The target is a DUF4325 domain-containing protein from Gammaproteobacteria.

Target sequence: MTIEIDIARDFSKKPFGRNELDGKYSGKRFRDEHLLPALTASDDEILTVNLDGVERGFGSSFLEEAFAGLLRQNIGYDTLKNRLRIMTSNRDYESEIWEYIDEQNERDSA

Starting minibinder: QTYTWDEEDEDEEPLFIAYDYLKRDYGDDIKDIEMLDLDEEAGEFRVRLLTRFGTREYFFRRRER

Predicted complex (target, then binder):
């Protein structure tokens, strides 16, 4: 079974920023309102996140807070590796997301 | 460094004002913009711009009438 989140459809066409200081549709808000609920509703569903369709693209802080911030909110690294899938026409975003997740995991393991 | 923004942009959130102005100078080099300080009543805010070449800080001030 797969849960799908489409950021432009389900959250905002204009996501941006790390937290509420930066704006309404921040990475923190997306994590807390969409990613965490989807990941904690079951133990084994694949979560697919579609990044396409937003107007200005994504800032680095949005991506880092939303995705690496999952580890800071006690989602396990193996959970993300096994269940999180990034669907995007811009593969640089997918690489950036996993770089942030990997860096946070390394920091947690030190 | 300071940008002066115009009242016709006032309906945008501050970071989008910053994005639109900085996009004119930096184009696709922009990786991120973060809010450092915001004074909504004064129409003043300071942002950190991240580019592939590093970071810079900019102050934004609304044009006086």
């Amino acid at each position: 079974m797969t849960i799908e989140i489409d950021i432009a459809r389900d959250f905002s066409k204009k996501p941006f920023g790390r937290n509420e200081l930066d704006g309404k549709y921040s990475g923190k808000r997306f994590r807390d309102e969409h990613l965490l609920p989807a990941l904690t509703a079951s133990d084994d569903e694949i979560l697919t996140v579609n990044l396409d369709g937003v107007e200005r693209g994504f800032g680095s802080s949005f991506l880092e807070e939303a995705f690496a911030g999952l580890l800071r909110q006690n989602i396990g690294y193996d959970t993300l590796k096994n269940r999180l899938r990034i669907m995007t026409s811009n593969r640089d975003y997918e690489s950036e997301i996993w770089e942030y997740i990997d860096e946070q995991n390394e920091r947690d393991s030190a | 460094q300071t940008y002066t923004w115009d009242e016709e942009d006032e309906d945008e959130e501050p970071l989008f004002i910053a994005y639109d102005y900085l996009k004119r100078d930096y184009g696709d080099d922009i990786k991120d913009i973060e809010m450092l300080d915001l004074d909504e009543e004064a129409g003043e805010f300071r942002v950190r711009l991240l580019t592939r070449f590093g970071t810079r800080e900019y102050f934004f001030r609304r044009r006086e009438r």

All structures and binding effects described here were predicted by computation, and none was measured in a laboratory.

## Glutamate 34 to proline

Replacing the binder's glutamate 34 with proline made the design far less likely to bind, by the model. Glu34, in strand 2, had only grazed the target's Arg18, Asp22 and Ser61, yet the mutant had no reliable bound pose. Proline restricts the backbone and lacks an amide hydrogen, so it may have distorted a strand whose other residues gripped the target.

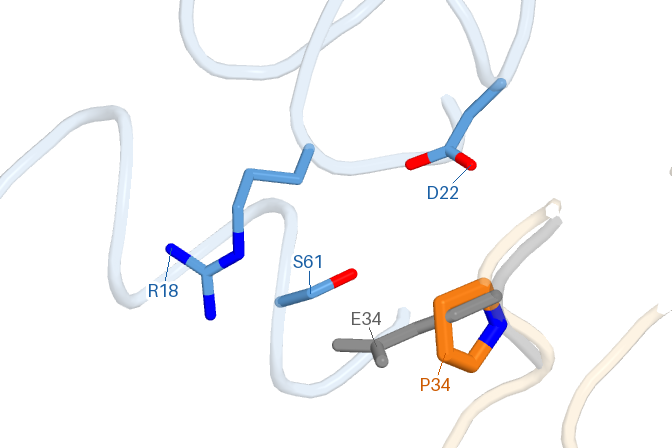
Glutamate 34 (gray) to proline (orange), with the target's Arg18, Asp22 and Ser61 in blue. In every panel, a dashed line is a polar contact in that particular model; the text counts only contacts that most of the models share.

## Threonine 4 to isoleucine

Changing threonine 4 to isoleucine left the predicted chance of binding about the same. Neither side chain made lasting contact with the target from this spot in strand 1, and the starting design remained the parent.

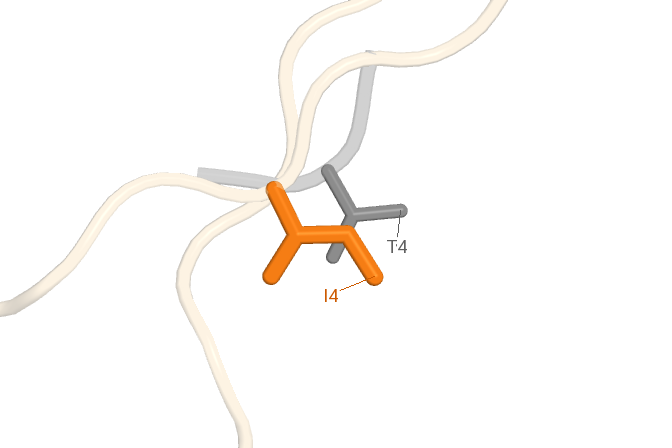
Threonine 4 to isoleucine, with no target residue close enough to draw.

## Leucine 50 to valine

With leucine 50 changed to valine, the model rated the binder more likely to bind, and this mutant became the parent. Neither residue, in strand 3, touched the target consistently, so the contacts did not explain the gain. Valine's preference for strands may have steadied the fold.

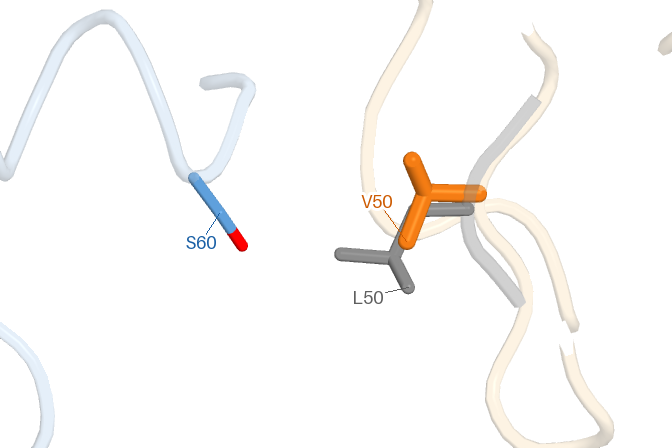
Leucine 50 to valine, shown with the target's Ser60.

## Lysine 31 to arginine

The lysine 31 to arginine mutant was about as likely to bind as the parent, by the model, and was not kept. Both residues made the same backbone-to-backbone hydrogen bond from strand 2 to the target's Ser60, a bond that uses no side-chain atoms.

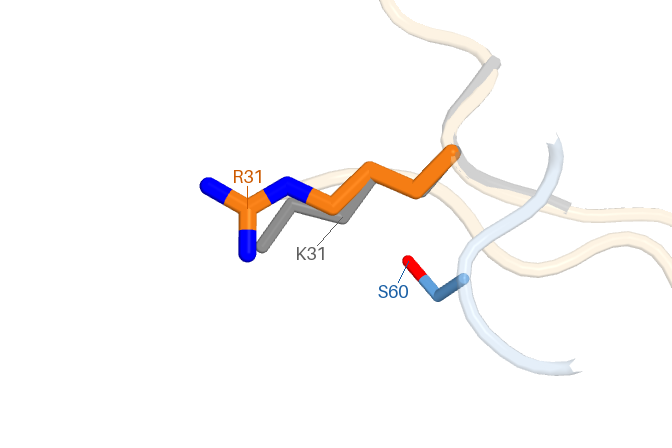
Lysine 31 to arginine beside the target's Ser60.

## Aspartate 32 to serine

Turning aspartate 32 into serine sharply lowered the predicted likelihood of binding. In strand 2, Asp32 had nestled against the target's Gly59, Ser60 and Ser61, hydrogen bonding to both the backbone and side chain of Ser61. The mutant could not be placed with confidence. Serine, shorter and uncharged, probably could not reproduce those bonds.

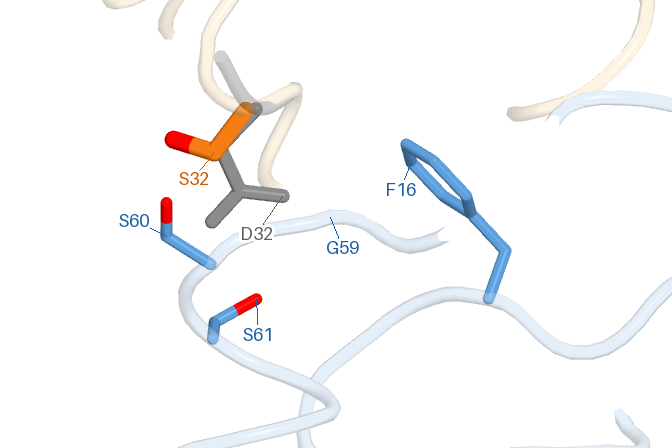
Aspartate 32 to serine, laid onto the parent's pose, with the target's Phe16, Gly59, Ser60 and Ser61.

## Aspartate 32 to glutamate

Aspartate 32 to glutamate also gave a mutant that the model found much less likely to bind. It had no dependable pose, although it retained the negative charge. Together with the serine result, this suggested that the target's Ser61 needed a carboxylate at just the reach of aspartate.

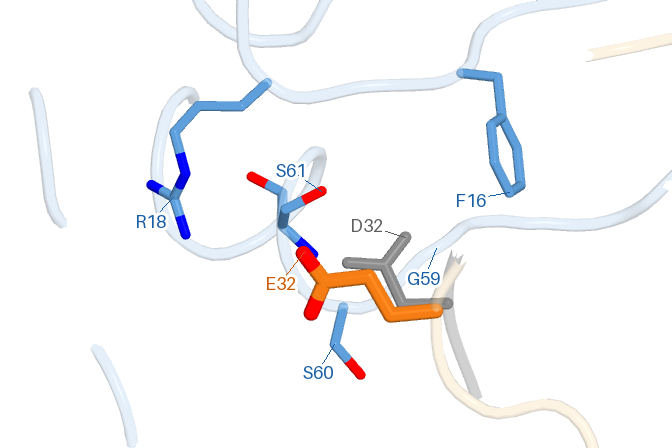
Aspartate 32 to glutamate, laid onto the parent's pose, with the target's Phe16, Arg18, Gly59, Ser60 and Ser61.

## Methionine 35 to isoleucine

Replacing methionine 35 with isoleucine made binding far more likely, by the model, and the change was carried forward. Both residues rested against the target's Leu21 and Asp22 and made a backbone hydrogen bond to Asp22. The new contacts appeared in helix 1, where the binder's Tyr19 gained packing against the target's Phe16 and a hydrogen bond to the backbone of its Arg56. Isoleucine, still hydrophobic but stiffer, may have firmed up strand 2 and seated the whole binder better.

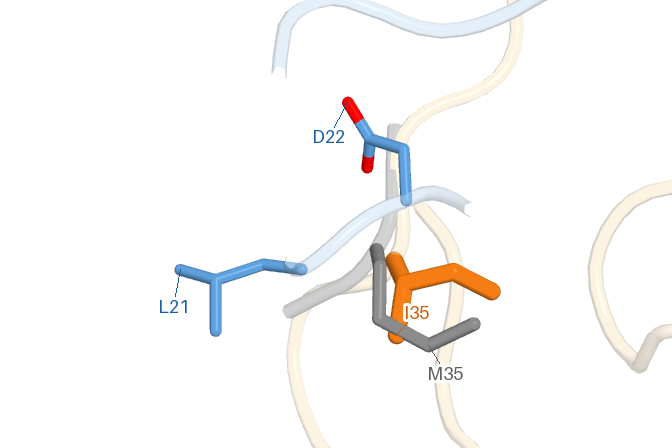
Methionine 35 to isoleucine next to the target's Leu21 and Asp22.

## Phenylalanine 16 to alanine

Once the binder's phenylalanine 16 was trimmed to alanine, the design was predicted to be much less likely to bind. The ring had reached from helix 1 to the target's Lys14, Phe16 and Arg56, and without it no convincing complex emerged. A methyl group presumably could not cover the target's aromatic ring and the long side chains around it.

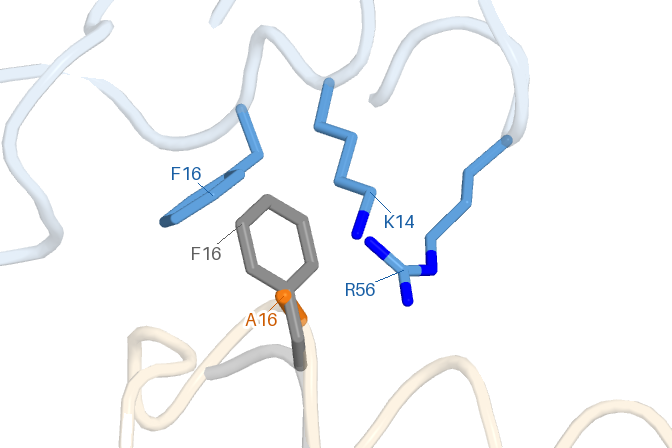
Binder phenylalanine 16 to alanine, with the target's Lys14, Phe16 and Arg56.

## Tyrosine 19 to tryptophan

The model judged the tyrosine 19 to tryptophan mutant far less likely to bind. The larger ring still lay against the target's Phe16 and Arg56, but the hydrogen bond to the Arg56 backbone was gone. This helix 1 position seemed to need tyrosine's well-placed hydroxyl as well as an aromatic surface.

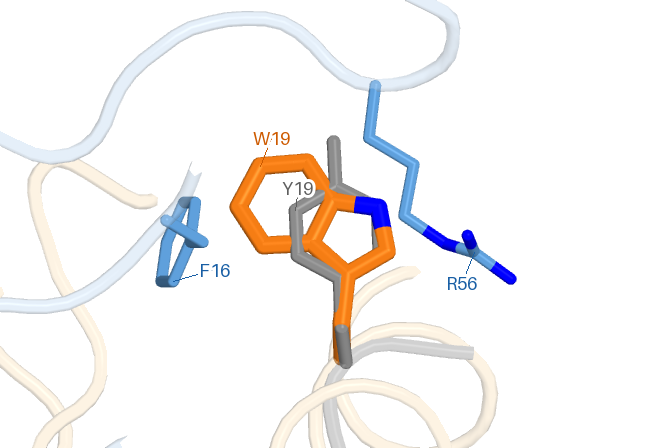
Tyrosine 19 to tryptophan against the target's Phe16 and Arg56.

## Aspartate 20 to asparagine

Swapping aspartate 20 for asparagine cut the modelled chance of binding steeply. Asp20, in helix 1, had formed a salt bridge with the target's Arg56, whereas neutral asparagine merely brushed it. The binder's Tyr19 also lost its hydrogen bond and its packing on the target's Phe16, while the binder's Glu34 came close to the like-charged Asp22 of the target. The salt bridge had probably helped hold the wider interface in position.

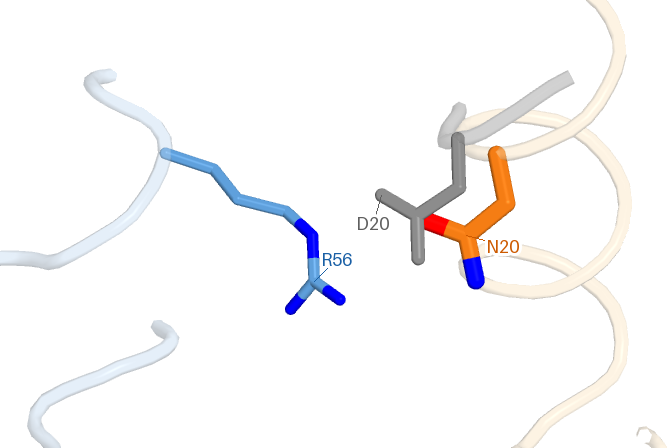
Aspartate 20 to asparagine near the target's Arg56.

## Glutamate 13 to lysine

Glutamate 13 to lysine left the binder far less likely to bind, according to the model. From its loop, Glu13 had hydrogen bonded to the backbone of the target's Lys24, but the mutant had no trustworthy pose. A lysine side chain cannot accept a hydrogen bond as a carboxylate does, and its positive charge may have been repelled by Lys24.

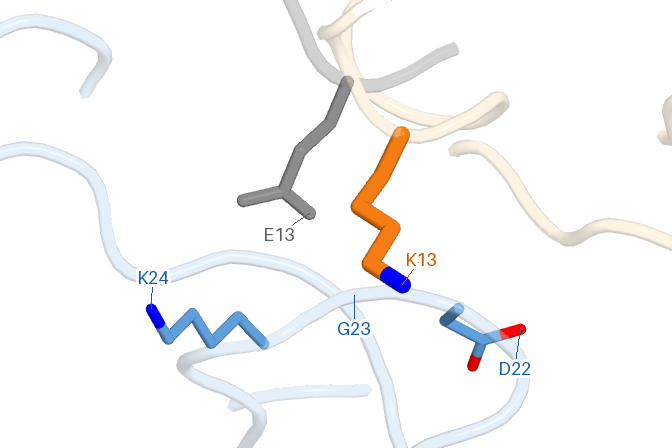
Glutamate 13 to lysine, with the target's Asp22, Gly23 and Lys24.

## Isoleucine 35 to arginine

When isoleucine 35 became arginine, predicted binding became much less likely. Ile35 had leaned on the target's Leu21 and Asp22, with a backbone hydrogen bond to the latter, and the mutant found no well-defined pose. Arginine could in principle have paired with Asp22, but a long, charged side chain apparently suited this spot poorly.

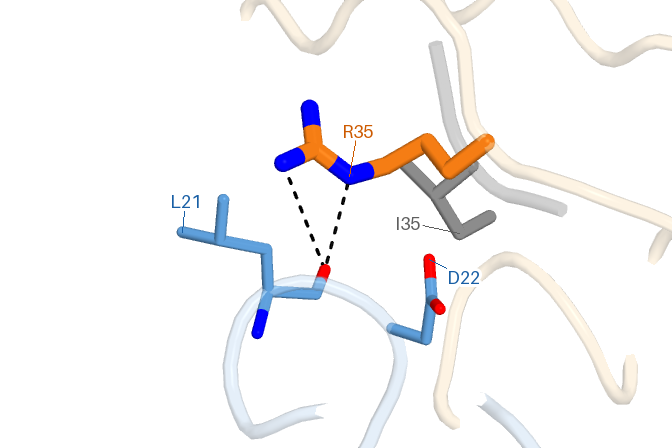
Isoleucine 35 to arginine beside the target's Leu21 and Asp22.

## Leucine 15 to isoleucine

The leucine 15 to isoleucine mutant was more likely to bind, by the model, and took over as the parent. Both side chains packed from helix 1 against the target's Phe16 and Asp22. The unchanged contacts left the gain unexplained, though the different branching may have fitted this surface more closely.

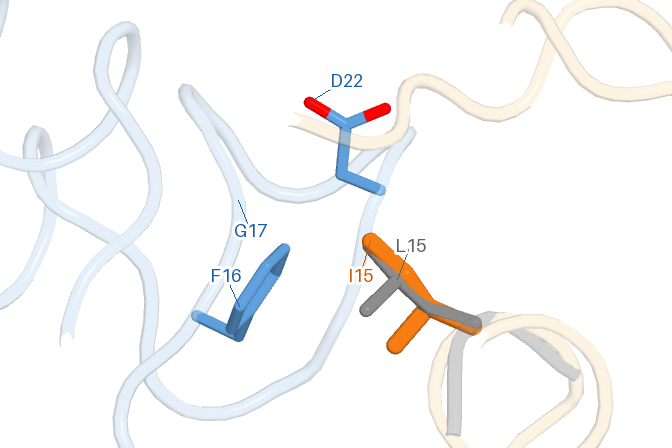
Leucine 15 to isoleucine, with the target's Phe16, Gly17 and Asp22.

## Tyrosine 58 to phenylalanine

Changing the binder's tyrosine 58 to phenylalanine made it neither clearly more nor less likely to bind in the model, so the parent stayed. This strand 4 position had no persistent contact with the target, with or without the hydroxyl.

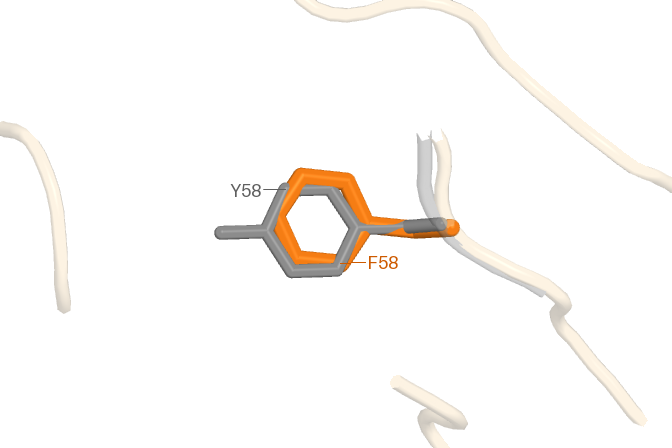
Tyrosine 58 to phenylalanine, with no target residue within drawing distance.

## Isoleucine 35 to glutamate

By the model, replacing isoleucine 35 with glutamate made the design far less likely to bind. The packing and backbone hydrogen bond to the target's Asp22 disappeared, perhaps through charge repulsion. Elsewhere, the binder's Glu13, Ile15 and Tyr19 lost contacts with the target's Lys24, Asp22 and Phe16, respectively. Since arginine had also fared badly, position 35 appeared to need a hydrophobic side chain.

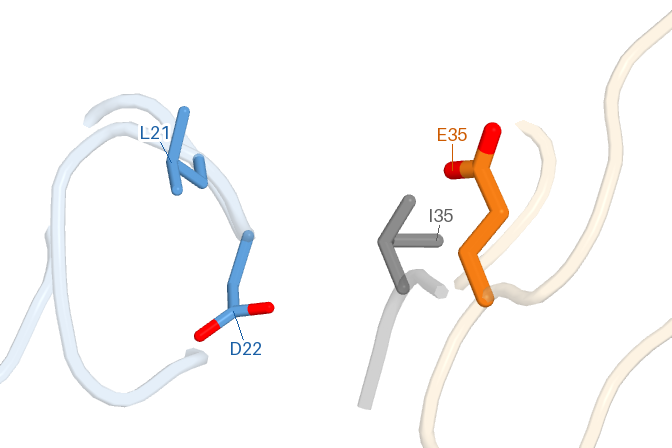
Isoleucine 35 to glutamate near the target's Leu21 and Asp22.

## Aspartate 11 to lysine

Aspartate 11 to lysine barely altered the predicted likelihood of binding and was not retained. Neither residue engaged the target steadily from this loop position, which probably explained why the charge reversal mattered so little.

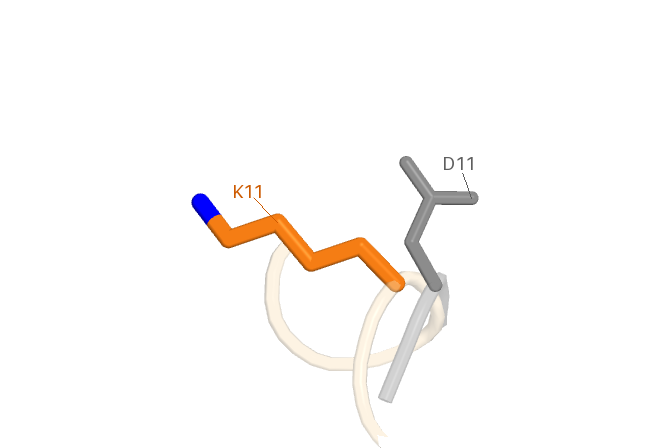
Aspartate 11 to lysine, with no target residue near enough to show.

## What the target wants

The best design combined leucine 15 to isoleucine, methionine 35 to isoleucine and leucine 50 to valine. By the model, it was far more likely to bind than the starting design, and its interface was predicted with confidence.

Final sequence: QTYTWDEEDEDEEPIFIAYDYLKRDYGDDIKDIEILDLDEEAGEFRVRLVTRFGTREYFFRRRER

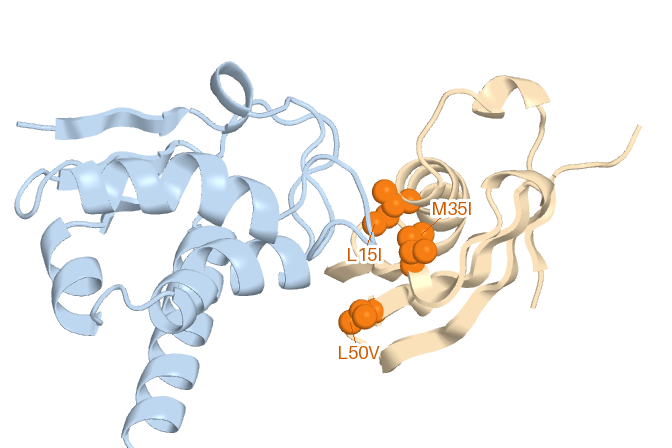
The final complex, with the target in pale blue, the binder in pale orange and the replaced side chains as orange spheres.

In helix 1, the predictions favored hydrophobic cover for the target's Phe16, supplied by the binder's Ile15, Phe16 and Tyr19. They also favored holding the target's Arg56 with a hydrogen bond from Tyr19 and a salt bridge from Asp20.

In strand 2, they favored aspartate at 32 for the target's Ser61 and isoleucine at 35 against its Asp22. Position 31 bonded through its backbone and accepted lysine or arginine. In the loop before the helix, Glu13 held the target's Lys24, and Glu12 paired with its Lys14, though no replacement tested that pair. Valine was preferred at 50 despite making no steady contact.

The predictions argued against lysine at 13, alanine at 16, tryptophan at 19, losing the charge at 20, shortening or lengthening the side chain at 32, proline at 34, and either charge at 35.